The target is a bacterial protein containing a limonene-1,2-epoxide hydrolase domain. Its site is a largely hydrophobic surface of helices and loops, bordered by several glutamates.

Target sequence: MSPRLIIEAFLDAWNENDVDRIHSFMSEDIAYHNIPMEPIHGRSAARAFAEAFGVGTTMKAEWELVHIAEQGDIVMTERIDSFIDPNGNRVTVPIMGVFRIRDGLISEWRDYFDLATFERQLATIKSAEPRAAGNAR

Starting minibinder, 76 residues: GMEDEGPKDRSLAKRLVKFLQAQPSKDPYQQVEVILSMNGVVEKGRILRILRAVAEALDPKQRERALRVIAKVEAQ

Predicted complex (target, then binder):
Amino acid sequence: MSPRLIIEAFLDAWNENDVDRIHSFMSEDIAYHNIPMEPIHGRSAARAFAEAFGVGTTMKAEWELVHIAEQGDIVMTERIDSFIDPNGNRVTVPIMGVFRIRDGLISEWRDYFDLATFERQLATIKSAEPRAAGNAR
Amino acid sequence: GMEDEGPKDRSLAKRLVKFLQAQPSKDPYQQVEVILSMNGVVEKGRILRILRAVAEALDPKQRERALRVIAKVEAQ
């Protein structure tokens, strides 16, 4: 399976919200880095982060693949990634992702995005929080 | 009636402990903030209650990281 097809199937797993299948695409020693944050090393840590984030339980991923390009064992994606909480609140972030495939598995994954855009979306959720002080408005 | 968040908060605290133990980064503040926010935990008092439960549950060697996150939240 080509690196491009592997990444397309990986993104399908995210859109199915299948936490087991998502992490089956990763090498044990994956370097996973959301660039604005600290890097994550290893499949078990990547899974723990996803589960803490709510994947497979409280959060639903809806990731749109806009463009994809393959160069050797590198795949680059332009995506619009949405995350939906149980109340229907949506965070949507444009992302550029870079992946390295080794032995049919993802060994490196870097997502580049604007943290301020992500934080603005989170602030929208905060302003919608029903227990915010002064809920009589 | 008022909504009971206790079971949701305990579940989230357990997931945070598992993540922090699996990824011993020096400064997990941004990751913790994102996790809390995406789980709908945005009010400062609720954040601190969850993080204190996390700190208490972590191994002593890792507890300092949670205490640093708490300090950053308290400073805001």

All structures and binding changes here are computational predictions rather than experimental observations. Each step mutates the incumbent, the best design so far. Residues belong to the binder unless labelled as the target's.

## Step 1

Problem: What does P24D+M38A do?

Solution: It gives a predicted gain and becomes the incumbent. M38 in helix 2 reaches target F53, M59, F83, F118 and L122, whereas alanine touches only target F53. V34 now meets target L122, so removing bulk may let the helix settle. Loop position 24 has no lasting contact either way, but could contribute.

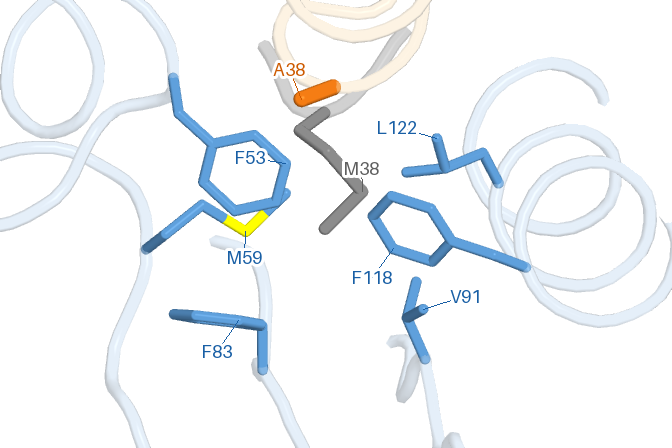
M38A is shown by target F53, M59 and F118, with the old side chain gray, the new orange and target residues blue. Dashes in these pictures mark polar contacts in a single prediction; the text counts only contacts that most of the models share.

## Step 2

Problem: How does D27S+V41I+R46P fare?

Solution: It ranks about level, and the incumbent stays. Proline in helix 3 removes a positive charge near target R131, without evident benefit. Loop positions 27 and 41 have little or no contact before or after.

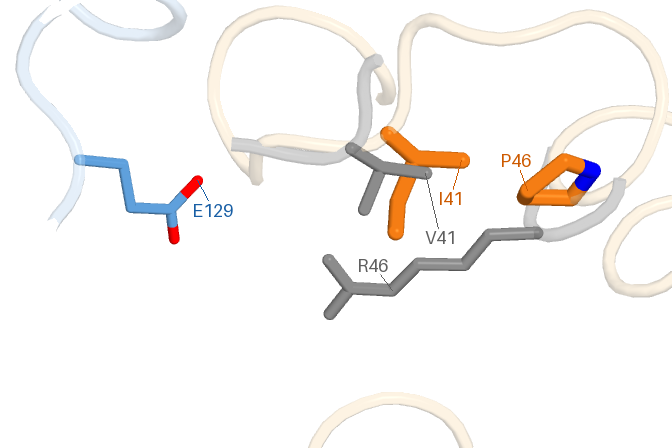
R46P and V41I appear with target E129.

## Step 3

Problem: What follows from S37T+N39T in helix 2?

Solution: The predicted effect is negative. T37 still rests against target L122, but T39 loses asparagine's hydrogen bond to the backbone of target A52. Threonine may be too short to reach, and its branching also suits helices poorly.

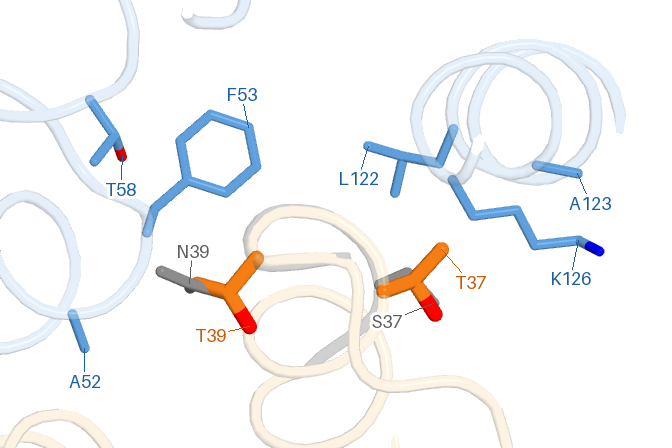
S37T and N39T are drawn with target A52 and L122.

## Step 4

Problem: Where does Q23V+D24E+A38I rank?

Solution: Far lower. Beforehand, loop residue Q23 touches target A45, D24 has no stable partner, and A38 meets target F53. The variant cannot be placed reliably, so crowding by the branched isoleucine is only a guess.

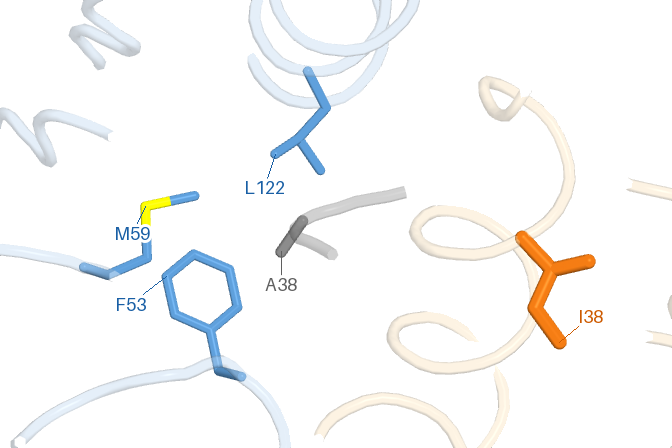
A38I is overlaid on the incumbent's pose beside target F53, M59 and L122.

## Step 5

Problem: What happens with F19M+I35W, in helices 1 and 2?

Solution: A large predicted loss follows. Methionine keeps phenylalanine's contacts with target A48 and F49 but trades target I40 for A52. I35 sits against target F49 and A52; tryptophan adds target M37, F53 and a backbone hydrogen bond. The binder shifts, however, and Q30, Q31 and V34 lose contacts, suggesting the ring is too bulky.

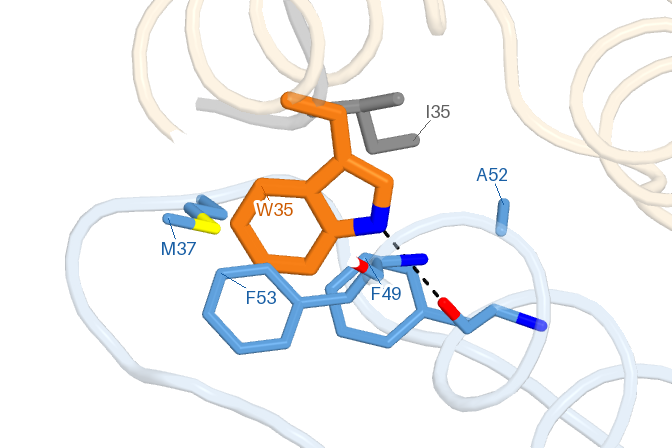
I35W is shown among target M37, F49, A52 and F53.

## Step 6

Problem: How does R15Q+A38M compare?

Solution: It is less likely to bind, by the model. In helix 1, R15 hydrogen-bonds to the backbone of target E51 and A52, and glutamine keeps only the former bond. Methionine reaches target M59, V91 and L122, while V34 loses target L122. Either mutation could be responsible.

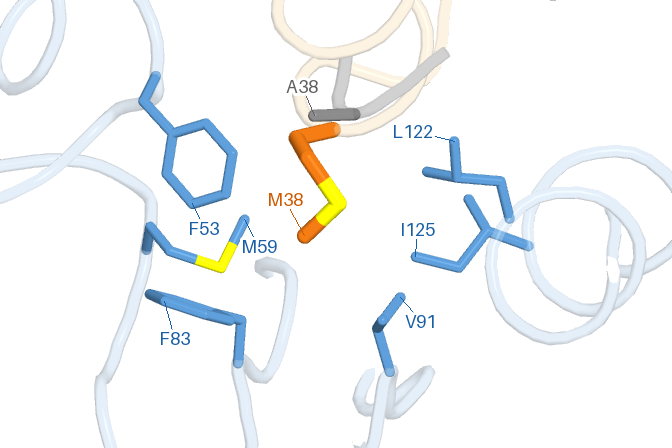
A38M appears with target F53, M59, V91 and L122.

## Step 7

Problem: What is the effect of E33M+V42H?

Solution: The pair is expected to enhance affinity and is carried forward. Methionine in helix 2 makes no lasting contact but removes a negative charge near target E119. Loop residue 42 exchanges contact with target K126 for hydrogen bonds to the backbone of target A123 and I125, while R46 bonds to target S127. Reduced repulsion and new bonds may both help.

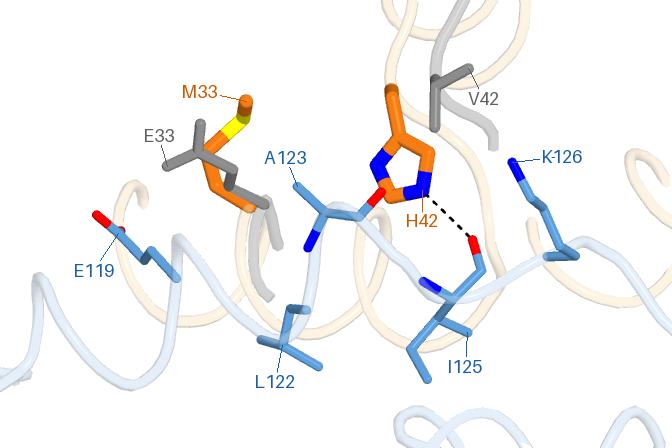
V42H and E33M are drawn with target E119, A123 and I125.

## Step 8

Problem: What comes of F19L+Q30W+G40V?

Solution: The variant ranks far lower. Leucine loses target I40, tryptophan in helix 2 adds target E119, and valine presses against target I125, K126 and S127, which glycine only grazes. R46 loses its bond to target S127. Valine may strain the binder's loop, though no mutation is isolated.

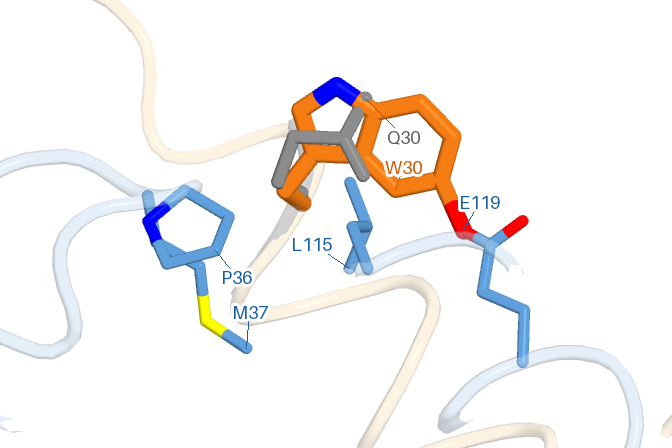
Q30W is shown beside target M37, L115 and E119.

## Step 9

Problem: How does D27Y+I35W perform?

Solution: Its predicted effect is strongly negative. Position 27 still only brushes target E38. W35 bonds to the backbone of target A52 but leaves target F49, and K18 loses its salt bridge to target E51. Together with step 5, this suggests tryptophan fits poorly here.

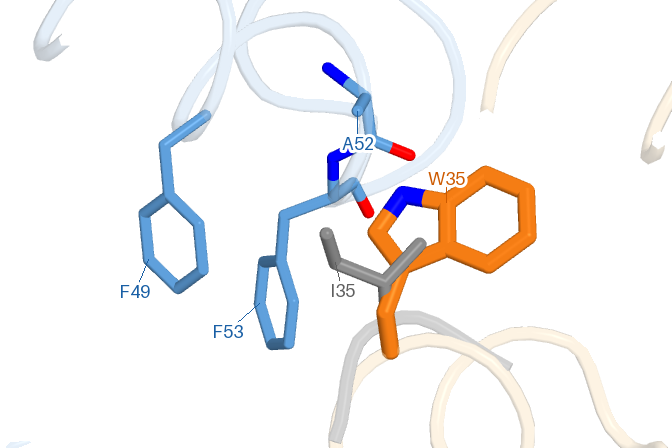
I35W appears with target F49, A52 and F53.

## Step 10

Problem: What does F19Y+Q30R do?

Solution: Predicted binding is essentially unchanged, so neither is kept. Tyrosine retains target A48 and F49 but loses target I40. Arginine preserves glutamine's packing against target M37 and L115 and adds a salt bridge to target E119, perhaps offset by the cost of shedding water.

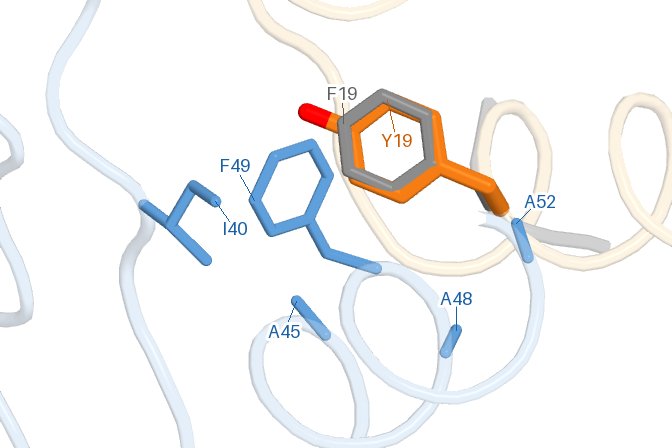
F19Y is drawn with target I40, A48 and F49.

## Step 11

Problem: How does K18W+F19L+H42Y fare?

Solution: It is expected to reduce affinity sharply. W18 in helix 1 trades the salt bridge with target E51 for contact with target A48, and L19 again loses target I40. Tyrosine bonds to the backbone of target L122 instead of target A123 and I125. Disrupted polar contacts and the missing ring at 19 may share the blame.

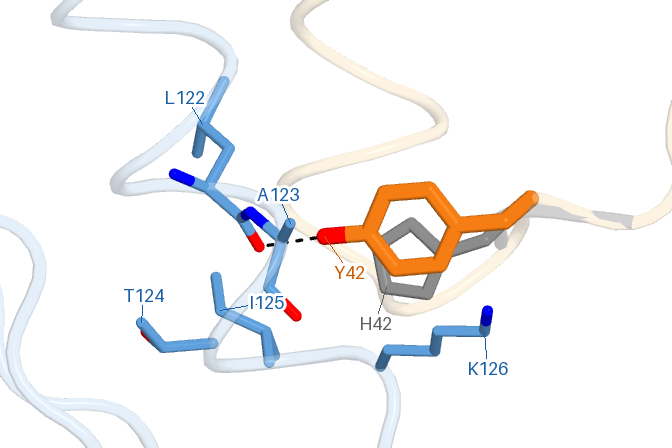
H42Y is shown by target L122, A123, I125 and K126.

## Step 12

Problem: What follows from A22L+A38R?

Solution: The result is a predicted loss. Leucine in helix 1 keeps target A45 and adds target S44. Arginine extends beyond target F53 to target M59 and L122, bonding to the backbone of target T58. Placing a charge among hydrophobic groups may cost more than these contacts repay.

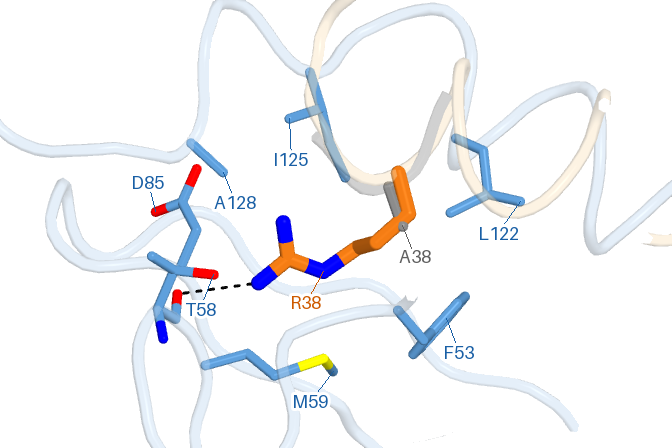
A38R appears among target F53, T58, M59 and L122.

## Step 13

Problem: Where does D4Y+E5L+R65V rank?

Solution: Higher, making it the incumbent. In the N-terminal loop, tyrosine lies against target N135 where aspartate had no partner, and position 5 grazes target A132 instead of S127. Position 65 in helix 4 remains out of contact. Elsewhere, D24 and S25 hydrogen-bond to target H41 and E38 respectively, while K18's salt bridge disappears. The new packing and bonds may help, but credit cannot be divided.

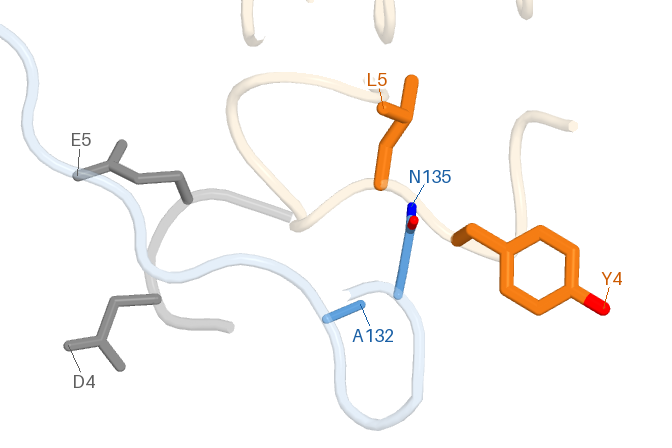
D4Y and E5L are drawn with target A132 and N135, the old binder overlaid on the new pose.

## Step 14

Problem: What happens with Q23T+R49K?

Solution: The predicted effect is neutral, and the incumbent stands. Position 23 skims target A45 either way. In helix 3, lysine gives up both packing and like-charge proximity with target R131, changes that may cancel.

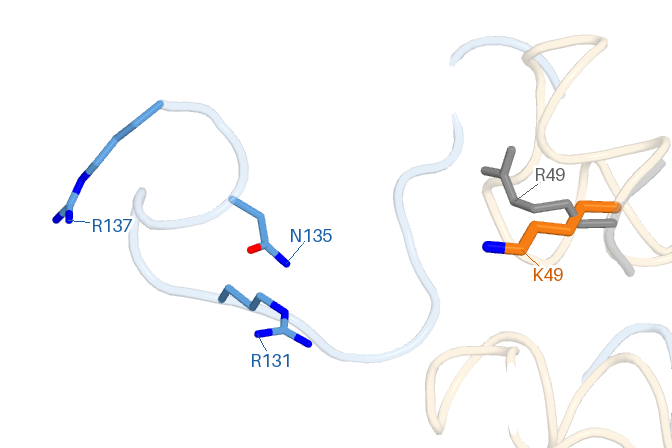
R49K is shown with target R131, N135 and R137.

## Step 15

Problem: How does A22K+V34L compare?

Solution: It is about as likely to bind, by the model, and is not adopted. Leucine keeps valine's partners, target M37, F53, F118 and L122, suggesting either hydrophobic residue fits. Lysine adds a hydrogen bond to target S44 and K18's salt bridge returns, but Q30 loses target L115 and E119.

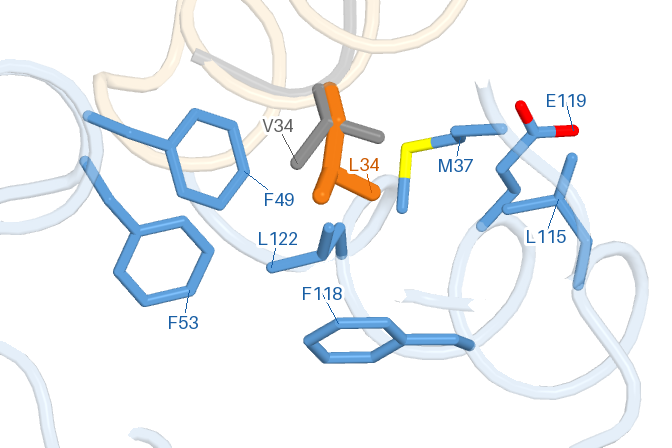
V34L appears among target M37, F53, F118 and L122.

## Step 16

Problem: What comes of D27I+V34Q+A38V?

Solution: It brings a large predicted loss. Glutamine loses target F53 and puts a polar amide on a hydrophobic patch, a plausible penalty. V38 adds target L122 but may crowd the helix. Position 27 stays peripheral, although nearby D24 and S25 lose their hydrogen bonds.

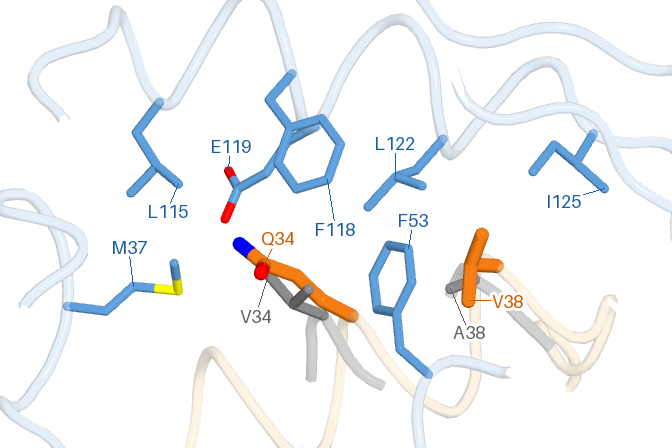
V34Q and A38V are drawn with target M37, F53, F118 and L122.

## What the predictions favor

The best design comes from step 13. It carries D4Y+E5L+P24D+E33M+M38A+V42H+R65V and ranks far higher than the start.

Final sequence: GMEYLGPKDRSLAKRLVKFLQAQDSKDPYQQVMVILSANGVHEKGRILRILRAVAEALDPKQREVALRVIAKVEAQ

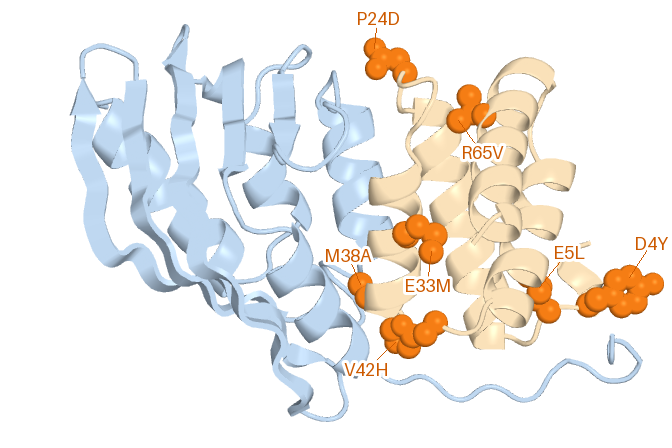
The final complex shows the target pale blue, the binder pale orange and side chains differing from the start as orange spheres.

Because mutations always come in groups, individual preferences are inferences. At the center, the predictions favor an aromatic residue at 19 against target A48 and F49, valine or leucine at 34 against target F53 and F118, isoleucine at 35 against target F49 and A52, and alanine at 38.

Around that core, they favor hydrogen bonds to the target backbone from R15, Q31, N39 and H42, an uncharged residue at 33 near target E119, and possibly tyrosine at 4. They disfavor variants with leucine at 19, glutamine at 34, tryptophan at 35 or larger residues at 38, even when those variants add contacts.